# Paired mutations in a nanobody directed at an iron-molybdenum cofactor biosynthesis protein

Target sequence: MRICIPVEDGEVSQHFGHTPEFAIFTVEGGKVVSKEMLRSPGHEPGLIPRLMEENGVDVVITGGLGRRAQDMFDEMGIRVVSGASGSVEDALRRFLDGTLVTGENICDH

Starting nanobody sequence: QLQLVESGGGLVQAGGSMRLSCAASRNVLIYYMGWHRQAPGKQRELVAKIDGRKIDYADSVKGRFTISRDNTKNTVYLQMNSLKVEDTAVYYCAARAYGPDDYYWGQGTQVTVSS

Modelled complex:
């Protein structure tokens, strides 16, 4: 399973489409086996969702994202867990442990 | 703690349809979600599970049962079509986090299929 988290200053980004970097974790048997960092390909519509699909991302954990990105992920079968916050490592650990607290989905303005 | 509450069970005629619901107290997207059932005198068995795009069914229900979820309601569904008397059981919603091996279980809902 591959999990993408948008990163801003070591924390889960609240602005998926404007995030400079993405952490992609590979999880096997409930354990993290690798971490990759990807730079944003730019802000063109659909670039980031396609990059995630090309990288075999199964789950996105983010603070928020725009309606278009949500629609594209839905079409691609990529799960989006929105309303997350805190450090990237804490969010990932809590997702894996089943304790991640998520707020209501807050879309970008 | 994650709480799971099943609903939608009851009495149904063979060949009929029924939809079960499982309401979760937390975001269902952070769990491996599924339905299990236990017939009288038998062990609890997996019926269906959903993990992202991956959906698995027990052979006995393939083509008749469909698992789905509604992320806006934190709810997982089991649509049961072409019901048979042998589908009579208590149906349990189950959730498992990706790390621990332990399951969270609902209290169960009775499904009775009459001929």

The target is a dinitrogenase iron-molybdenum cofactor biosynthesis domain-containing protein. Its site includes strand residues Met1, Arg79 and Val81, helix residues Phe95 to Asp97, and loop residues Gly77 and Gly98 to Thr102. The 115-residue nanobody meets it through the loops CDR1, CDR2 and CDR3. All structures and binding changes here are computational predictions, not observations.

Numbering is sequential along each chain and follows no antibody scheme. Residues belong to the binder unless marked as the target's. Each step is compared with the baseline, the best design so far, and its mutations are carried forward only if it ranks higher.

## CDR1 and CDR3 around the target helix

Step 1, Ala97Gly with Asp101Glu, gives a predicted loss of affinity. In the baseline, Ala97 rests against target Asp97, while Asp101 has no steady partner. The variant cannot be placed confidently. Glycine removes a contacting methyl group and may loosen CDR3.

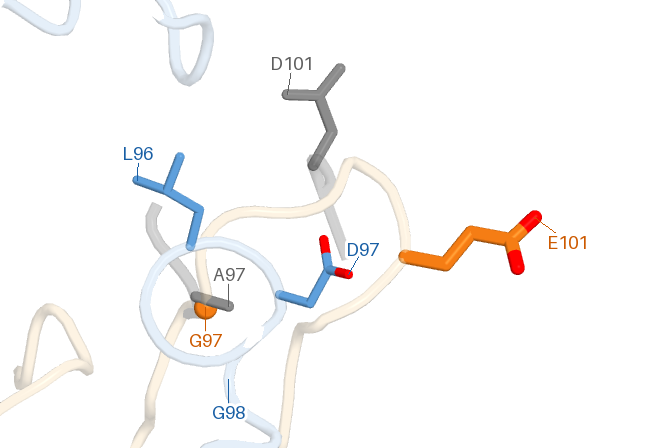
Ala97Gly and Asp101Glu overlaid on the baseline pose near target Leu96, Asp97 and Gly98, with old side chains gray, new ones orange and target residues blue. These views use one predicted model apiece and draw its polar contacts as dashes; the text follows the consensus of the predictions, so the two can differ.

In step 2, the predicted effect of Ile30Trp and Pro100Glu on affinity is detrimental. Ile30 lies against target Val81, Phe95 and Gly98, and Pro100 against target Asp97. No reliable pose emerges. Tryptophan may be too bulky, and glutamate may be repelled by the aspartate.

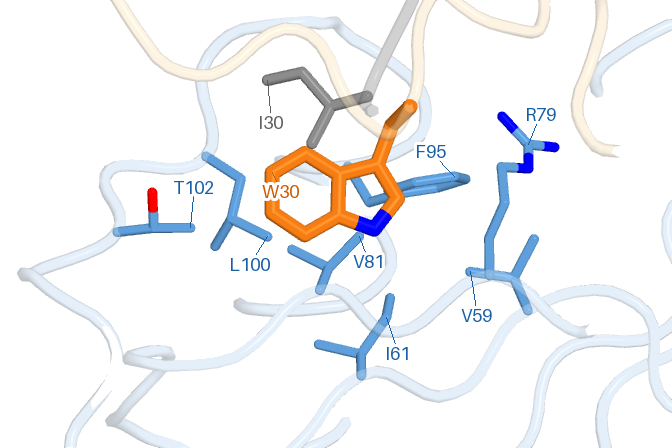
Ile30Trp overlaid on the baseline pose near target Val81, Phe95 and Leu100.

In step 3, predicted binding under Tyr31Phe and Asp102Gly is impaired. Tyr31 touches target Gly98 and hydrogen-bonds to its backbone, whereas Asp102 makes no steady contact. The variant's placement is uncertain. Either the missing hydroxyl or a more flexible CDR3 could contribute.

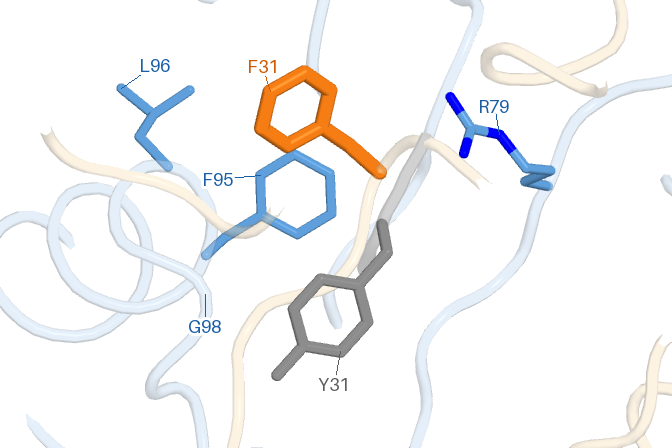
Tyr31Phe overlaid on the baseline pose near target Phe95, Leu96 and Gly98.

With Ile30Phe and Gly52Phe in step 4, predicted binding weakens. Ile30 occupies the hydrophobic patch at target Val81 and Phe95, and Gly52 only grazes target Arg79. The variant has no dependable pose, perhaps because the added rings crowd the interface.

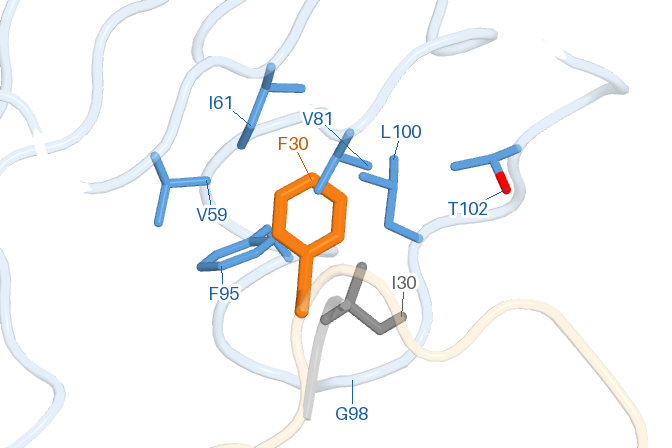
Ile30Phe overlaid on the baseline pose near target Val81, Phe95 and Gly98.

Swapping in Tyr31Phe and Pro100Lys at step 5 is expected to make a stronger binder, and both enter the baseline. Phe31 still touches target Gly98, without the hydrogen bond. Lys100 takes over the contact with target Asp97, where a positive charge plausibly helps. Hydrogen bonds from Arg53 to target Met76 and from Tyr98 to target Leu96 are lost. Since Tyr31Phe also appears in step 3, lysine is the likelier contributor, although neither mutation is tested alone.

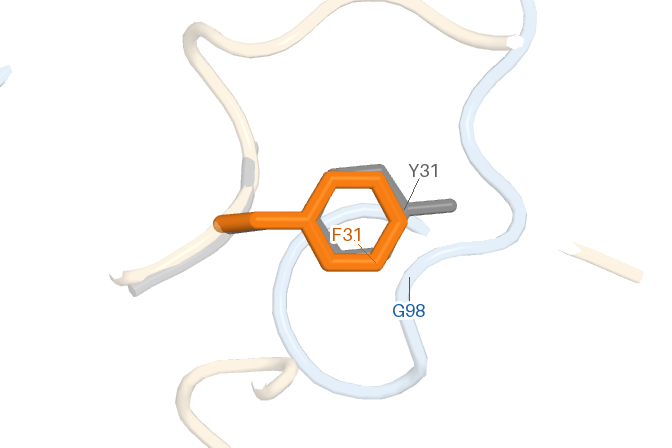
Tyr31Phe beside target Gly98.

Step 6, Phe31Thr with Ala97Phe, gives a large predicted loss of affinity. Phe31 covers target Gly98, and Ala97 now only brushes target Leu96, Asp97 and Gly98. The variant cannot be positioned reliably. Threonine may cover too little surface, while phenylalanine may not fit beside the helix.

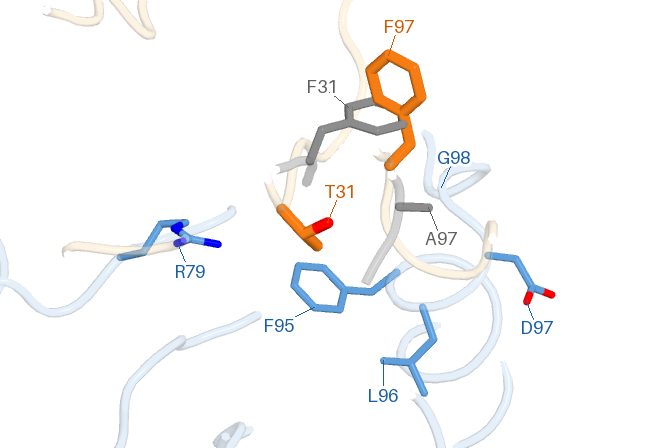
Phe31Thr and Ala97Phe overlaid on the baseline pose near target Leu96, Asp97 and Gly98.

## CDR1 along the target strand and loop

In step 7, the predicted effect of Asn27Val and Ile30Leu is strongly detrimental. Asn27 hydrogen-bonds to target Thr102, which a valine side chain cannot do. Leucine keeps the size of Ile30 but branches differently, possibly spoiling the fit against target Val81 and Phe95. The new pose is too uncertain to confirm either idea.

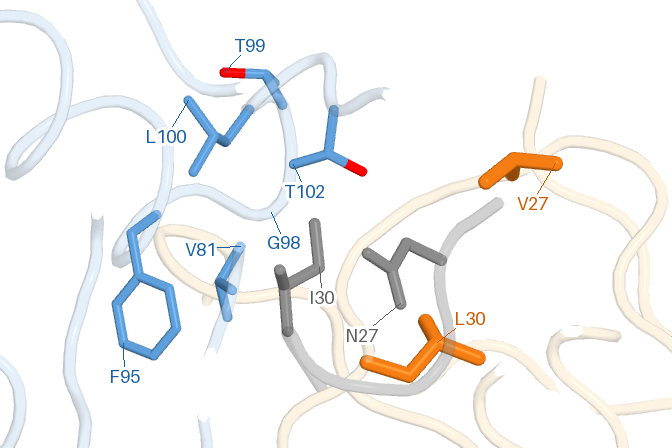
Ile30Leu and Asn27Val overlaid on the baseline pose near target Val81, Phe95 and Thr102.

In step 8, modelled binding under Asn27Tyr and Gly52Ser is severely impaired. No trustworthy pose is obtained. A large ring replaces the amide bonded to target Thr102, and serine may restrict the backbone where Gly52 skims target Arg79.

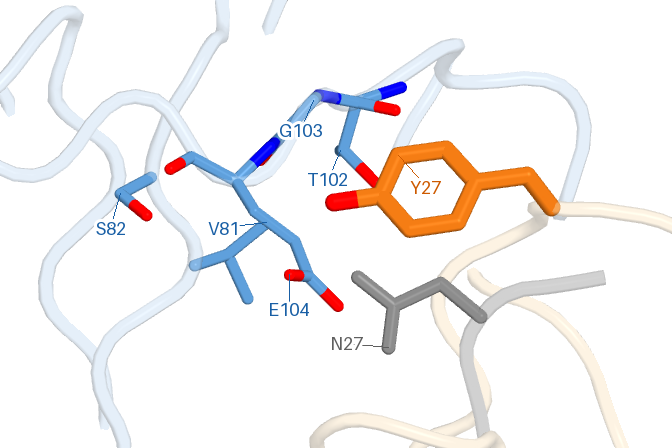
Asn27Tyr overlaid on the baseline pose near target Val81, Ser82 and Thr102.

With Arg26Leu and Leu29Asp in step 9, predicted binding weakens. Arg26 hydrogen-bonds to the backbone of target Gly98 and Thr99, whereas Leu26 scarcely reaches target Gly98. Asp29 retains the packing and backbone hydrogen bond of Leu29 with target Arg79 but forms no salt bridge, so apparently nothing offsets the lost bonds.

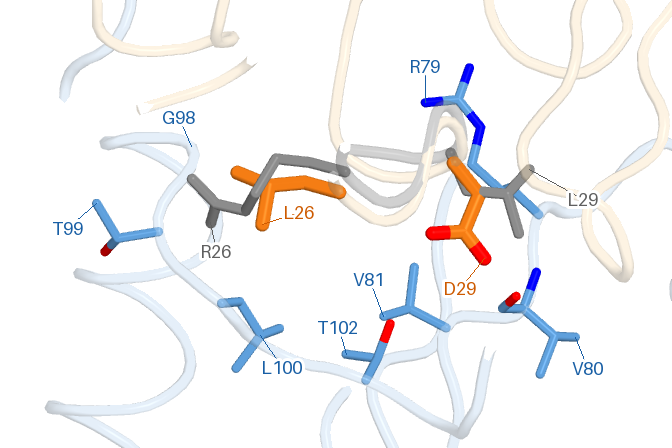
Leu29Asp and Arg26Leu with target Arg79, Val81, Gly98 and Thr99.

Swapping in Arg26His and Leu29Phe at step 10 is expected to leave a much weaker binder. The variant's contacts are uncertain. Histidine may be too short to reproduce the arginine's bonds to target Gly98 and Thr99, and phenylalanine may crowd the backbone bond to target Arg79.

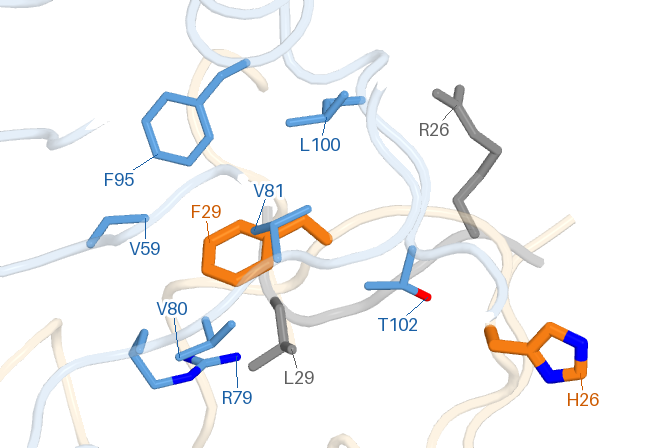
Leu29Phe and Arg26His with target Arg79, Val81 and Phe95.

## CDR2 and the surface around target Arg79

Step 11, Gly52Arg with Tyr98Arg, gives a large predicted loss of affinity. Tyr98 lies against target Met1, Arg79 and Phe95 and hydrogen-bonds to that arginine, which Gly52 also approaches. No convincing pose results. Losing the ring and adding positive charges near target Arg79 are both plausible costs.

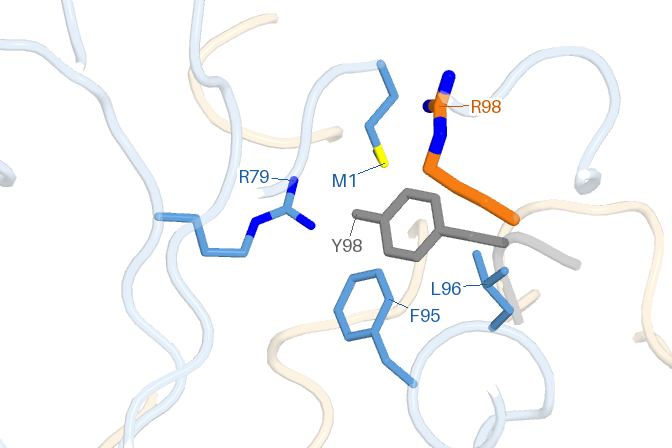
Tyr98Arg overlaid on the baseline pose near target Met1, Arg79 and Phe95.

In step 12, the predicted effect of Tyr32Ile and Arg53Asn is strongly beneficial, and both join the baseline. Arg53 hydrogen-bonds to the backbone of target Val57, while Asn53 bonds to that of target Gly77, which both side chains touch. Tyr32 grazes target Met1, and Ile32 has no steady contact. A short, neutral amide may suit this loop. However, the salt bridge from Asp51 to target Arg79 disappears, and the contacts do not explain so large a gain.

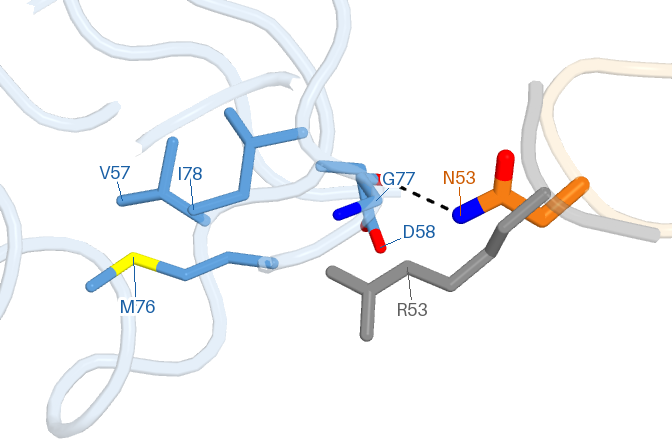
Arg53Asn with target Val57, Met76 and Gly77.

In step 13, predicted binding under Ile30Met and Asn53Leu is severely impaired. The variant has no reliable placement. Leucine cannot supply a side-chain hydrogen bond to target Gly77, and flexible methionine may fit target Val81 and Phe95 less snugly than isoleucine.

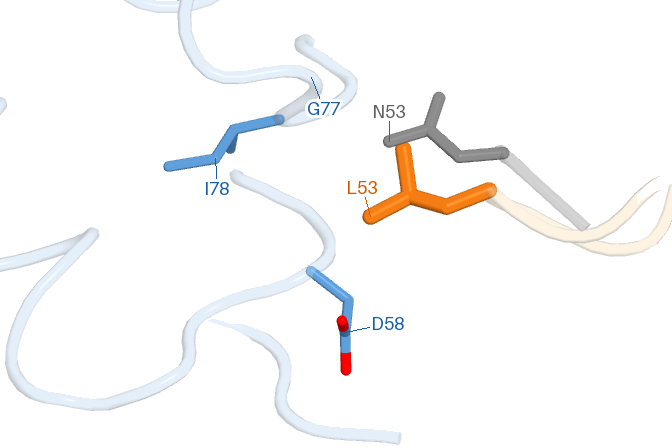
Asn53Leu overlaid on the baseline pose near target Asp58, Gly77 and Ile78.

## The hydrophobic patch and its rim

With Val28Ala and Ala97Gly in step 14, predicted binding weakens sharply. Ala97 rests on target Asp97, while Val28 has no steady target contact. The new pose is unresolved. Trimming these side chains may remove packing and leave both loops less ordered.

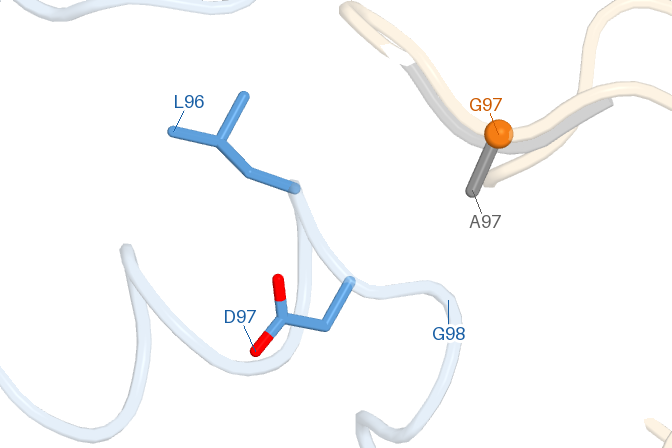
Ala97Gly overlaid on the baseline pose near target Leu96, Asp97 and Gly98.

Swapping in Ile30Val and Tyr98Arg at step 15 is expected to give a far weaker binder. Both original residues touch target Phe95, and Tyr98 also bonds to target Arg79. Although no dependable pose is available, the pair probably strips hydrophobic cover from the patch.

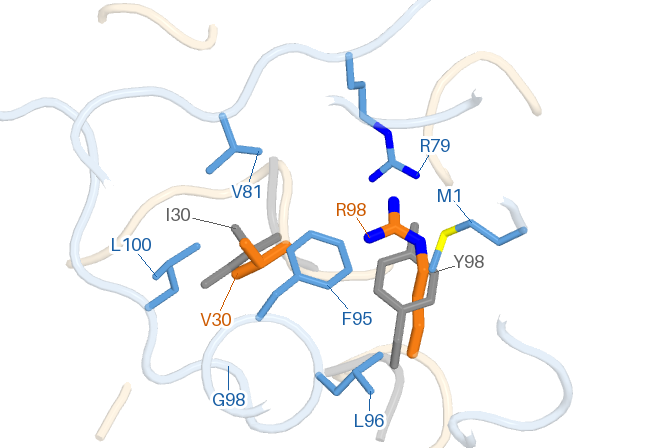
Tyr98Arg and Ile30Val overlaid on the baseline pose near target Arg79, Val81 and Phe95.

Step 16, Arg26Gln with Ile30Tyr, gives a large predicted loss of affinity. Arg26 now only skirts target Gly98, Thr99 and Val101, while Ile30 remains against target Val81, Phe95 and Gly98. The variant's placement is doubtful, and a large ring with a polar tip may suit that patch poorly.

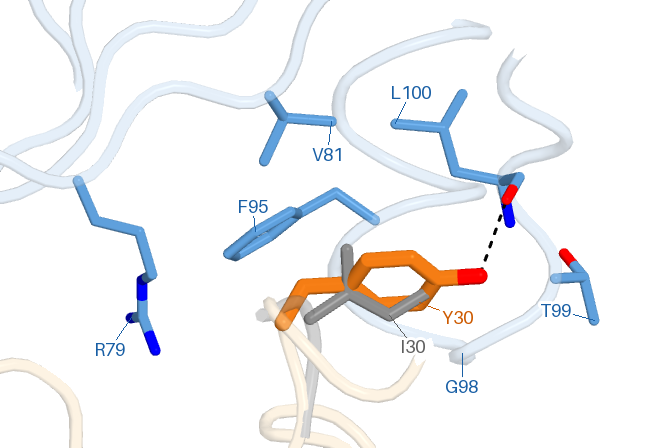
Ile30Tyr with target Val81, Phe95 and Gly98.

In step 17, the predicted effect of Gly52Asp and Asn53Tyr is detrimental. Asp52 turns a glancing contact with target Arg79 into a salt bridge. The binder adopts a different pose, however, with Tyr53 against target Gly98 and the asparagine's bond to target Gly77 gone. The new charge pair seemingly fails to repay the rearrangement.

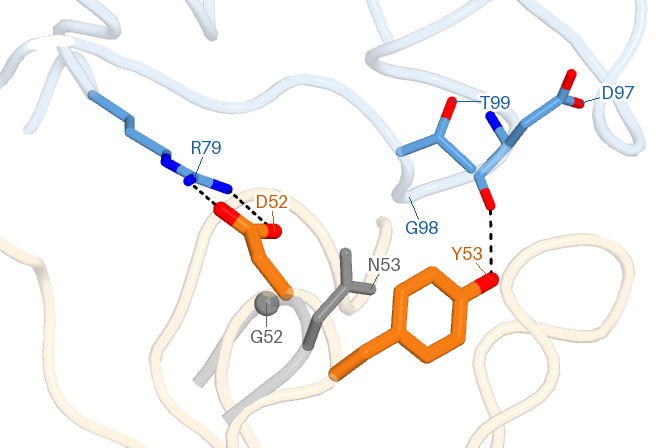
Asn53Tyr and Gly52Asp near target Arg79 and Gly98, with the old binder overlaid on the new pose.

In step 18, predicted binding under Asn27Met and Lys100Arg is improved, and both are carried forward. Met27 exchanges the hydrogen bond to target Thr102 for packing against target Val81 and Thr102. Arg100 preserves the positive charge against target Asp97. Leu29 gains contact with target Val81 as Ile30 loses it. Broader nonpolar cover of the strand may help, though the two mutations are not separated.

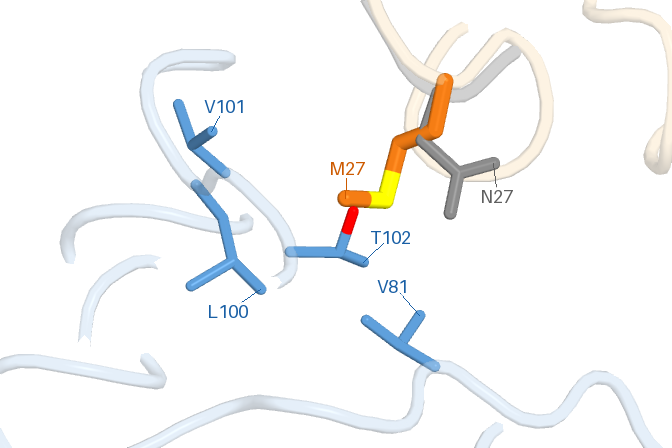
Asn27Met with target Val81, Leu100, Val101 and Thr102.

With Arg26Leu and Ile30Phe in step 19, predicted binding weakens greatly. Position 26 makes only marginal contact before and after. Ile30 touches target Phe95 and Gly98, whereas Phe30 meets target Val81, Phe95 and Leu100. Meanwhile, Met27 loses target Thr102 and Leu29 loses target Val81, suggesting that the ring settles at its neighbours' expense.

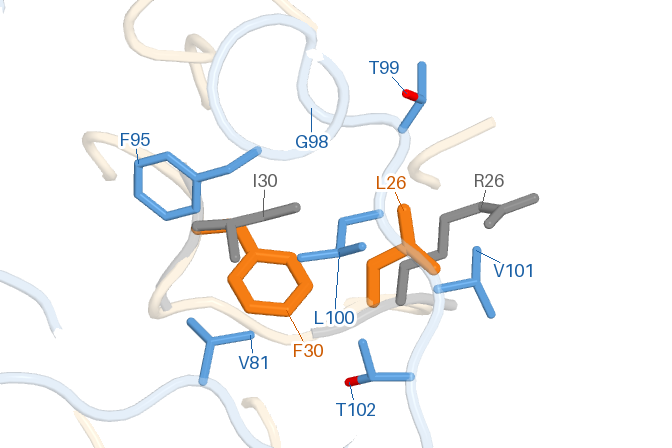
Ile30Phe and Arg26Leu with target Val81, Phe95, Gly98 and Leu100.

## The whole interface

The best design is that of step 18: QLQLVESGGGLVQAGGSMRLSCAASRMVLIFIMGWHRQAPGKQRELVAKIDGNKIDYADSVKGRFTISRDNTKNTVYLQMNSLKVEDTAVYYCAARAYGRDDYYWGQGTQVTVSS

It carries Asn27Met, Tyr31Phe, Tyr32Ile, Arg53Asn and Pro100Arg. Its predicted binding is far better than that of the start, and its interface is modelled with confidence.

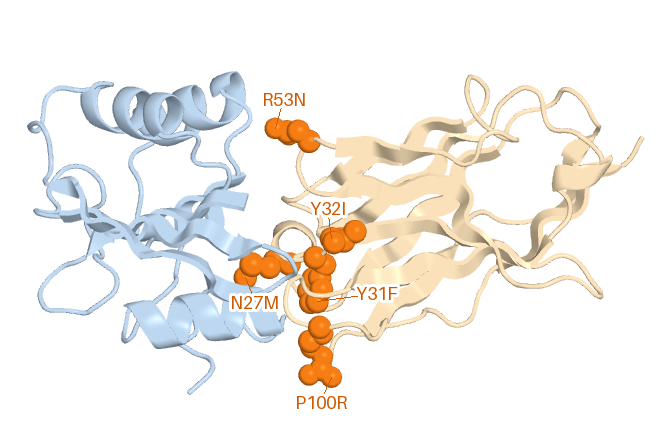
The final complex, with the target pale blue, the binder pale orange and side chains that differ from the start as orange spheres.

The predictions favor a nonpolar CDR1 face, with Met27 against target Val81 and Thr102, Leu29 against target Val81 and backbone-bonded to target Arg79, Ile30 against target Phe95, and Phe31 over target Gly98. In CDR2, they favor a short polar Asn53 bonded to the backbone of target Gly77. In CDR3, aromatic Tyr98 covers target Met1 and Phe95 and bonds to target Arg79, Gly99 pairs with the backbone of target Leu96, and a small Ala97 and a positive residue at 100 meet target Asp97.

The predictions disfavor every tested variant that replaces Ile30, Gly52 or Ala97, as well as those that replace Arg26 or Leu29, put arginine at 98 or put glutamate at 100. Because all mutations come in pairs, these preferences are inferences, best supported where several different replacements agree, as at Ile30.